# Editing a helical minibinder against a DUF4276 protein

The target is a DUF4276 domain-containing protein from Spirosomataceae.

Target sequence: MGFICEGDVEKALIESPNFQNLLQRFEIECVKPIINAEGNGNLLPHNIQRHRDNLKDNNAEIVLIITDLDNSTSITSVKNRISPLVDEILIVSVKQVEAWFLADSITMSIICEPEYFFEFPENEVNPFETIRRELLRITGRGYGRYAKLKFADNFIRNGFSIENAANHPNCPSAKYFINKLQSLSRTHS

Starting binder: MSLADRIKTRQDQQLLDRANEAMRRIRDLLEHGDLSDRERNRYETRLRYLEYMADEVRDRIRARAR

Co-folded model of the target and the binder:
């Protein structure tokens, strides 16, 4: 499987030990390089083709594209805009990738406070800011100015996983991601 | 396409029609309903689950048509 990521945070999640171990459990080979498209505009049909060609030259059989909902009104509108090929998988984090950090109650409980739970992580307009406010409120620490990637690395180091996010009752984008990976494992069985 | 595949595609089309109807009702409720913030959040989340399910069903139908 080859990966095309919208940005640095998505790439860091794919590269993380927990995600790589998940791929191994599903018997999915990760094709290198894990591509950072460096923005939503570079996922458009005219811009994404070079990334597909690179992954196919490295023997990728299936391409997974990971992006966010952002300002789009629906997952369908993102799919229409990107126009993935029939054999490609599109994963859309809702509304931004940091919603998955907020949905990971285990990792949030380590970083923030014991038994932490945020009921509707995907309904936050800016989940990165929501997490910053929660951390300031609970711990008194300001996390205001470092890059999103350093923030993501802290979650990854503390055990963030897409599986933890998928266990959240109100995180269908994470559940969809796990289900897509699992369906590939069953197909090859 | 086999007979079994045609039956599964018909079942998936019926499922897709029901999902689309449920999504329409939820969108109408979100637009016109007098909902609390929590009720609104629950319906928005359910709409997302239905969108993902409908997408997966469409992909199954498309894959069988090849």

All structures and outcomes here are computed predictions, with no affinity measured.

## R38E, Y49H and E51K

The starting binder is the first reference. On its second helix, Arg38 forms a salt bridge with the target's Glu119, Tyr49 touches Pro169, Pro172 and Lys175, and Glu51 grazes Ser74 and Ile75. Predicted affinity is far lower, and the variant has no reliable pose. Either charge reversal could contribute, with Glu38 plausibly repelling Glu119.

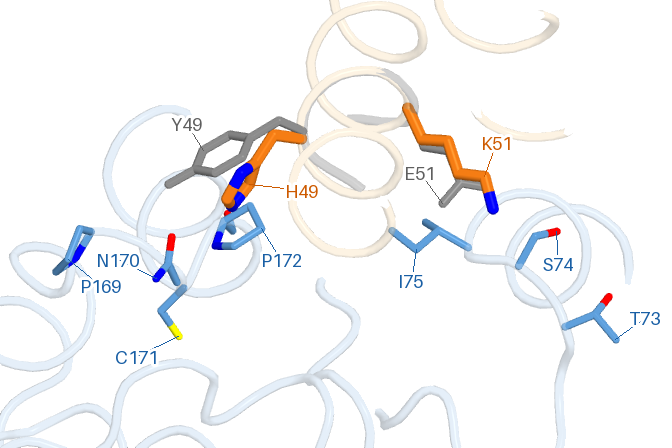
Y49H and E51K overlaid on the reference pose near target Ile75 and Pro172, with old side chains gray, new ones orange and target residues blue. Here and below, any dashes link polar atoms that lie close in one sampled model; the text goes by what most predictions agree on, which may be fewer bonds.

## Y49F, E51L and D55K

Tyr49 hydrogen-bonds to the target's Lys175 and Pro169 backbone, Glu51 lies beside Ser74, and Asp55 pairs with Lys79. The variant comes out far behind in the prediction, its placement uncertain. Phenylalanine lacks tyrosine's hydroxyl, and Lys55 would face another positive charge.

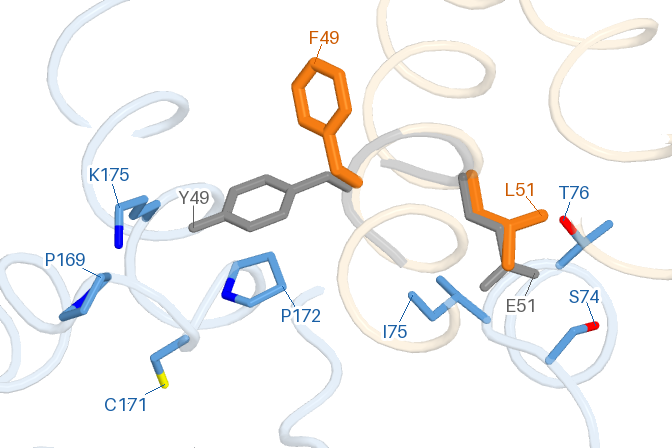
Y49F and E51L overlaid on the reference pose near target Ile75, Pro172 and Lys175.

## N41L, R42I, R48Y and Y52V

Asn41 and Arg42 rest against the target's Phe120, Asn41 and Arg48 hydrogen-bond to Asn123, and Tyr52 lies among Ile75, Pro172, Ser173 and Tyr176. These edits are predicted to be very harmful. No dependable pose emerges, though weakened hydrogen bonding to Asn123 is one possible cause.

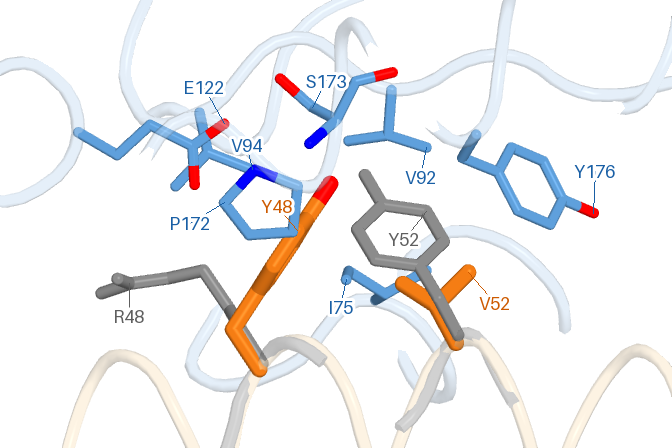
R48Y and Y52V overlaid on the reference pose near target Ile75, Val94 and Tyr176.

## E21A, T45V, Y52A and R62A

Glu21, on the first helix, has no lasting partner. Thr45 touches the target's Asn170, Tyr52 hydrogen-bonds to the Val92 backbone, and Arg62 sits near the similarly charged Lys79. Predicted affinity is much lower and the pose unresolved. Alanine may be too small to reach Tyr52's neighbors.

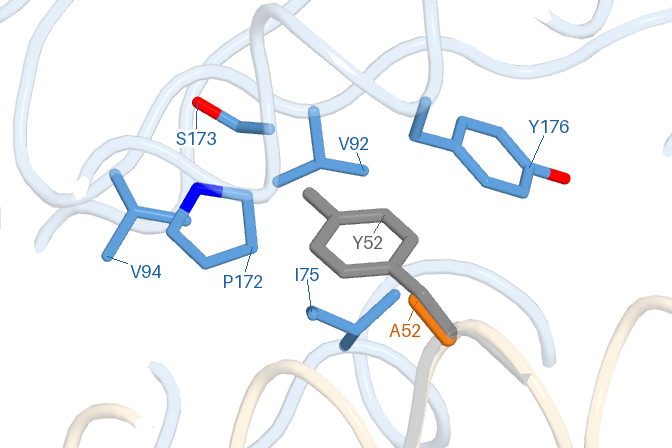
Y52A overlaid on the reference pose near target Ile75, Val92 and Tyr176.

## E51R, Y52F and R62L

Glu51 and Tyr52 both meet the target's Ile75, while Arg62 is close to Lys79. The prediction puts this variant far behind, without a trustworthy pose. Keeping a ring at 52 is not enough here, and the charge reversal at 51 may matter.

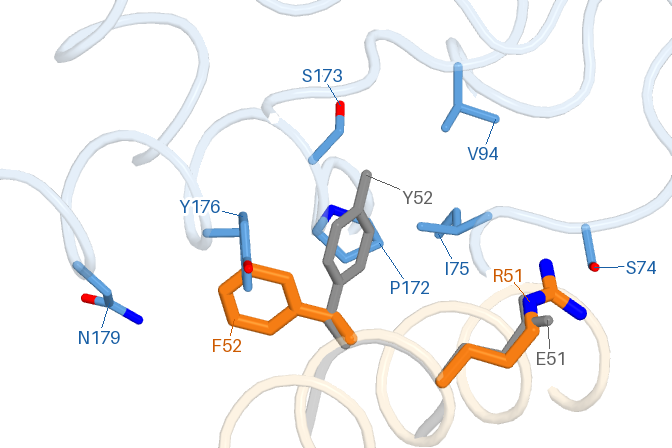
Y52F and E51R overlaid on the reference pose near target Ser74, Ile75 and Tyr176.

## R38K, R48P and Y49W

Arg38 pairs with the target's Glu119, Arg48 touches Val94 and Asn123 near Lys95, and Tyr49 leans on Pro172. The combination is predicted to be harmless, ranking about level with the reference, which stays.

The binder shifts. Lys38 has no steady partner, Pro48 meets Ile75 and Val94, and Trp49 touches Pro172 and hydrogen-bonds to Glu122. The binder's Asn41 trades Phe120 and Asn123 for Lys95, and its Arg27 bonds to Thr76. Gains may offset losses.

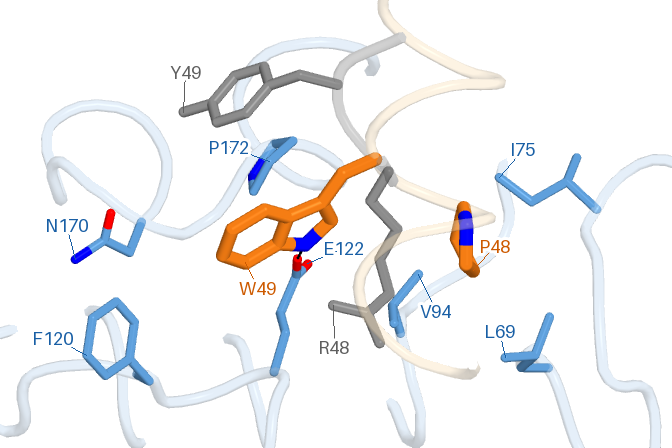
Y49W and R48P near target Ile75, Val94, Glu122 and Pro172.

## A19I, N41Q and T45V

Ala19, on the first helix, makes no steady contact. Asn41 touches the target's Phe120 and Asn123, and Thr45 touches Asn170. Predicted affinity is higher, and this variant becomes the reference.

Ile19 gains no partner, while Gln41 retains Phe120 and a backbone hydrogen bond with Asn123. Val45, with a methyl replacing threonine's hydroxyl, adds contact with Phe120, as does the binder's Arg38. Arg48 leaves Lys95 for a salt bridge with Glu122. Fuller packing and better charge pairing probably help, though no edit is isolated.

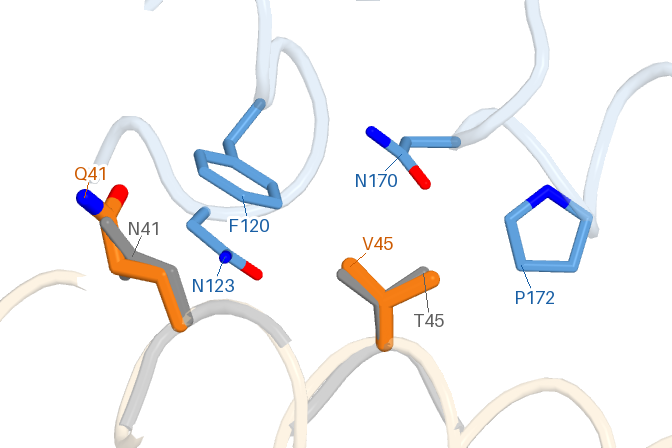
T45V and N41Q near target Phe120, Asn123 and Asn170.

## R38I, R48N, Y52N and R66F

Arg38 and Arg48 pair with the target's Glu119 and Glu122, Tyr52 contacts Ile75 and Tyr176, and the terminal Arg66 touches Val86. The set is predicted to be severely harmful, leaving no credible pose. Removing both salt bridges while putting a polar amide beside Ile75 could explain this.

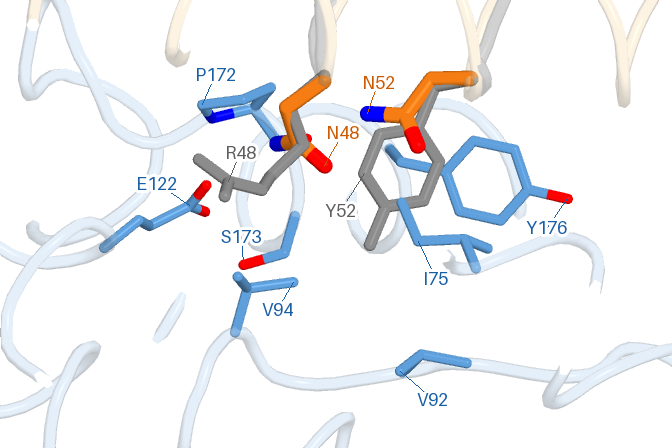
Y52N and R48N overlaid on the reference pose near target Ile75, Glu122 and Tyr176.

## Y52M, D59Q and R66K

Tyr52 sits against the target's Tyr176, Asp59 bridges Lys79 and Lys180, and Arg66 reaches Val86. This variant falls far behind in the prediction and cannot be placed with confidence. Methionine remains hydrophobic, but neutral glutamine cannot replace Asp59's charge pairing.

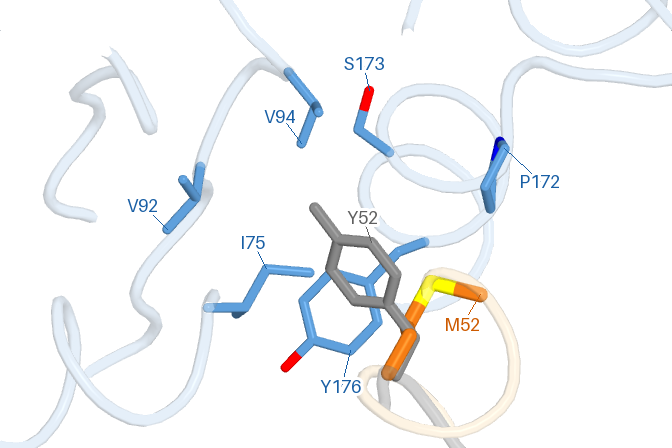
Y52M overlaid on the reference pose near target Ile75, Pro172 and Tyr176.

## R38N, R48V, E51L and D59Q

Arg38, Arg48 and Asp59 all form salt bridges, and Glu51 now hydrogen-bonds to the backbone of the target's Ile75. Predicted affinity is far lower, with an uncertain pose. Neutralizing all four probably sacrifices too many polar interactions.

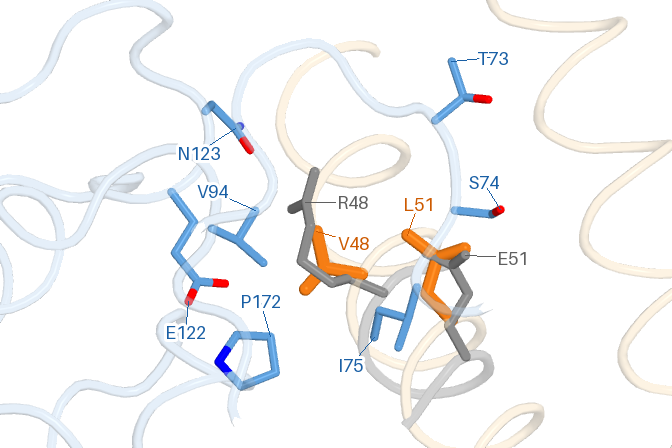
R48V and E51L near target Ile75, Val94 and Glu122.

## Y49P, Y52T, D59N and R66N

Both tyrosines touch the target's Pro172, Asp59 pairs with Lys79 and Lys180, and Arg66 contacts Val86. The edits are predicted to be harmful. The binder adopts a different pose, with Pro49 against the target's Ile106 and the other new residues lacking steady partners. Lost salt bridges and a proline within the helix may both contribute.

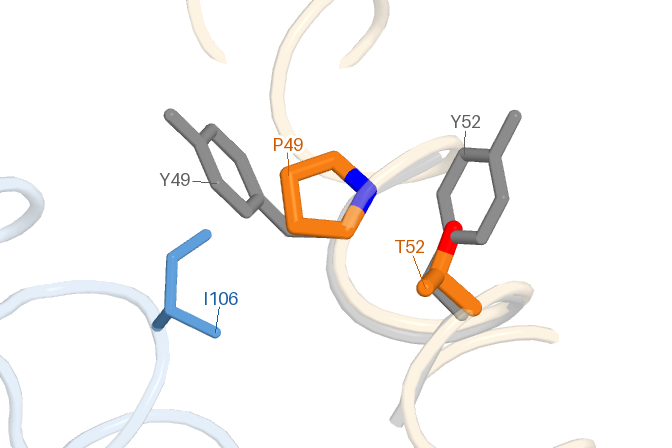
Y49P and Y52T near target Ile106, with the old binder laid onto the new pose.

## R42W, E44Y, Y52L and D55E

Arg42 rests on the target's Phe120, Glu44 brushes Asn123, and Tyr52 and Asp55 both contact Tyr176. The variant comes out far behind in the prediction, with no settled pose. Glu55 keeps its charge, so added length there or bulkier rings at 42 and 44 might be responsible.

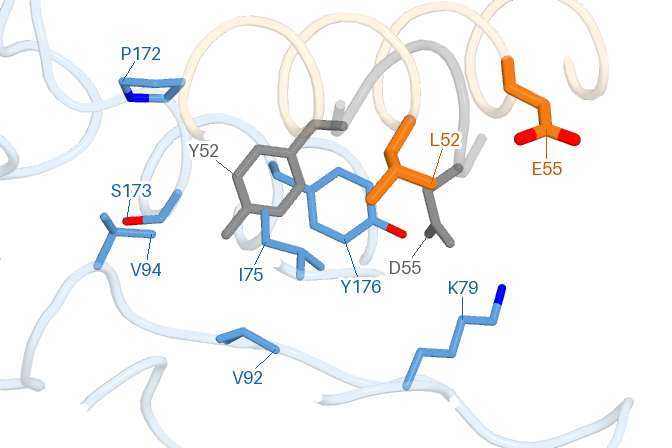
Y52L and D55E near target Ile75, Lys79 and Tyr176.

## V45L, R48V, E51D and R62Q

Val45 touches the target's Phe120 and Asn170, Arg48 pairs with Glu122, Glu51 bonds to Ile75, and Arg62 meets Val86. Predicted affinity is much lower, and the pose is unreliable. Valine cannot form a salt bridge, and the shorter aspartate may not reach Ile75's backbone.

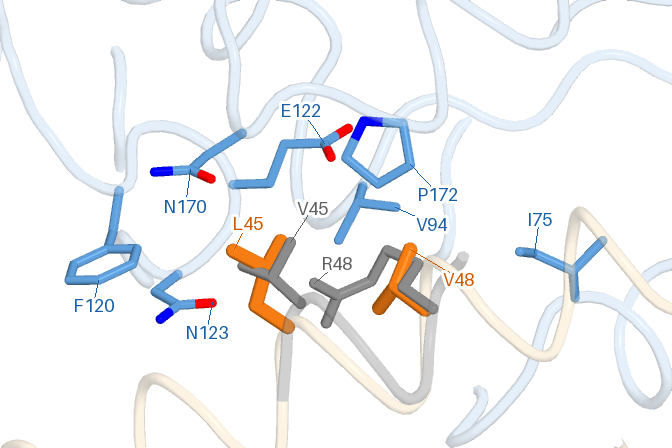
R48V and V45L near target Phe120, Glu122 and Asn170.

## R38Q, E44M, E51K and R66Y

Arg38 engages the target's Glu119 and Phe120, while Glu44, Glu51 and Arg66 meet Asn123, Ile75 and Val86, respectively. Together the edits are predicted to be very harmful, and no convincing pose remains. Glutamine forfeits the pairing with Glu119, and lysine cannot accept a backbone hydrogen bond as glutamate can.

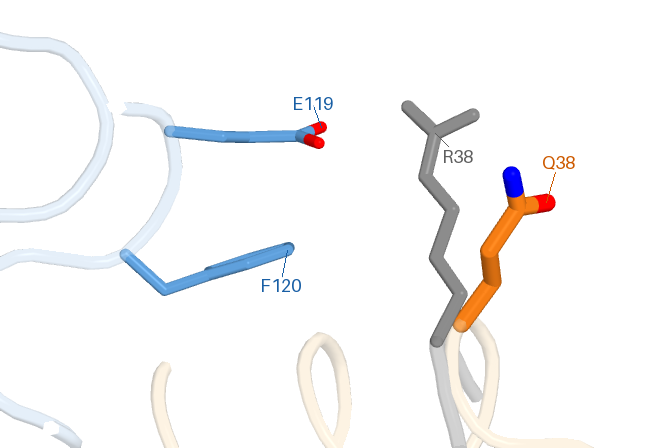
R38Q overlaid on the reference pose near target Glu119 and Phe120.

## R38Q, Y52V and D55Q

Arg38 and Asp55 pair with the target's Glu119 and Lys79, with Tyr52 between them against Ile75. The prediction leaves this variant far behind and its position unclear. Losing two widely spaced salt bridges may loosen the helix's hold.

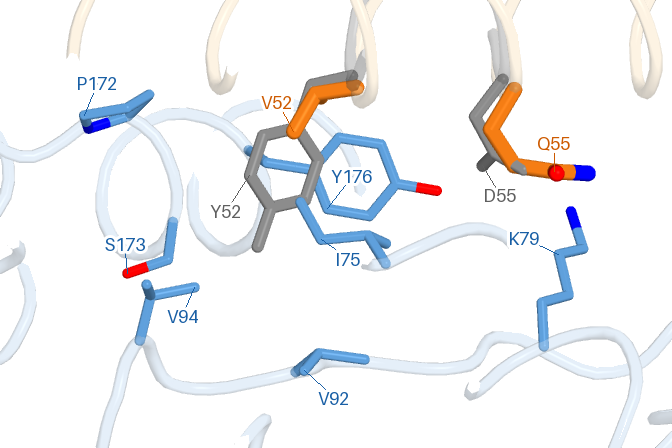
Y52V and D55Q overlaid on the reference pose near target Ile75, Lys79 and Tyr176.

## R38G, E44D, Y49K and R66F

Arg38 pairs with the target's Glu119, Glu44 skims Asn123, Tyr49 touches Pro169, Pro172 and Lys175, and Arg66 meets Val86. Predicted affinity is lower. Asp44 and Phe66 keep the same neighbors, but Gly38 has no steady contact, and Lys49 holds both prolines while losing Lys175. The missing salt bridge is a plausible cause.

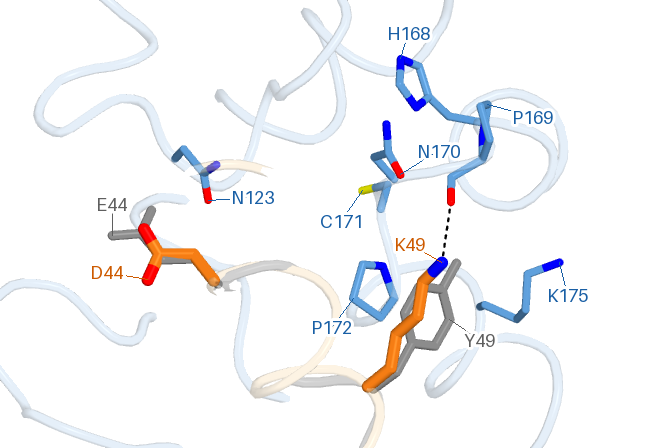
Y49K and E44D near target Asn123, Pro169, Pro172 and Lys175.

## E44I, Y49V, Y52V and E56D

Glu44 grazes the target's Asn123, both tyrosines lean on Pro172, and Tyr52 and Glu56 touch Tyr176. This variant comes out far ahead in the prediction and becomes the reference.

Ile44 still only brushes Asn123. Val49 sits on Pro172, Val52 contacts Ile75 and Tyr176, and Asp56 adds a hydrogen bond to Tyr176 and a salt bridge with Lys180. The binder's Val45 leaves Phe120 and Asn170, while Arg48 bonds to Glu122's backbone and again nears Lys95.

Two smaller side chains may let the helix seat better, with Asp56 securing it. Y52V also appeared in two variants that ranked far behind, so its effect seems to depend on the accompanying edits.

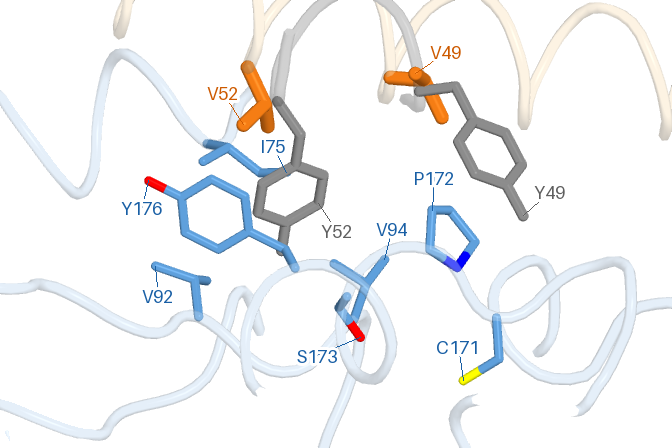
Y52V and Y49V near target Ile75, Pro172 and Tyr176.

## The resulting design

The best design carries A19I, N41Q, E44I, T45V, Y49V, Y52V and E56D. Its interface is modelled with confidence, and its predicted affinity is far higher than the starting binder's.

Final binder: MSLADRIKTRQDQQLLDRINEAMRRIRDLLEHGDLSDRERQRYIVRLRVLEVMADDVRDRIRARAR

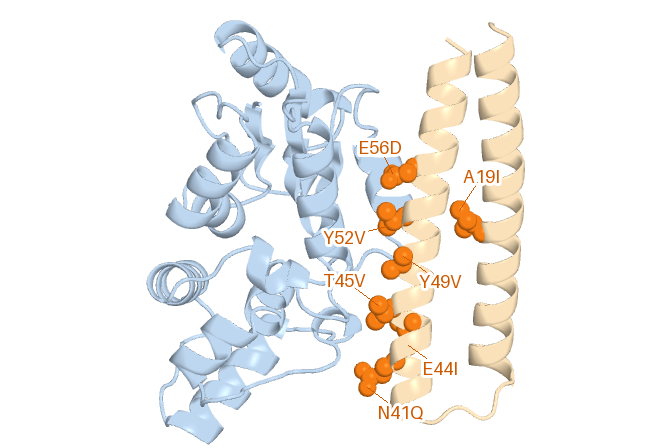
The final complex, with the target pale blue, the binder pale orange and side chains that differ from the start as orange spheres.

## What this target asks of a binder

The predictions favor a helix with a compact hydrophobic center: valines at 45 and 49 against the target's Pro172, and at 52 against Ile75 and Tyr176. Toward one end, they favor Arg38 pairing with the target's Glu119, Gln41 and Arg42 covering Phe120, and Arg48 hydrogen-bonding to Glu122 and Asn123.

Toward the other end, they favor acids. The binder's Glu51 bonds to the target's Ser74, Ile75 and Thr76, Asp55 meets Thr76 and Lys79, Asp56 engages Tyr176 and Lys180, and Asp59 pairs with Lys79.

The predictions argue against replacing Glu51, Asp55 or Asp59, or removing Arg38's positive charge, since every variant doing so falls behind. Because all edits came in groups, these preferences describe combinations more securely than single residues.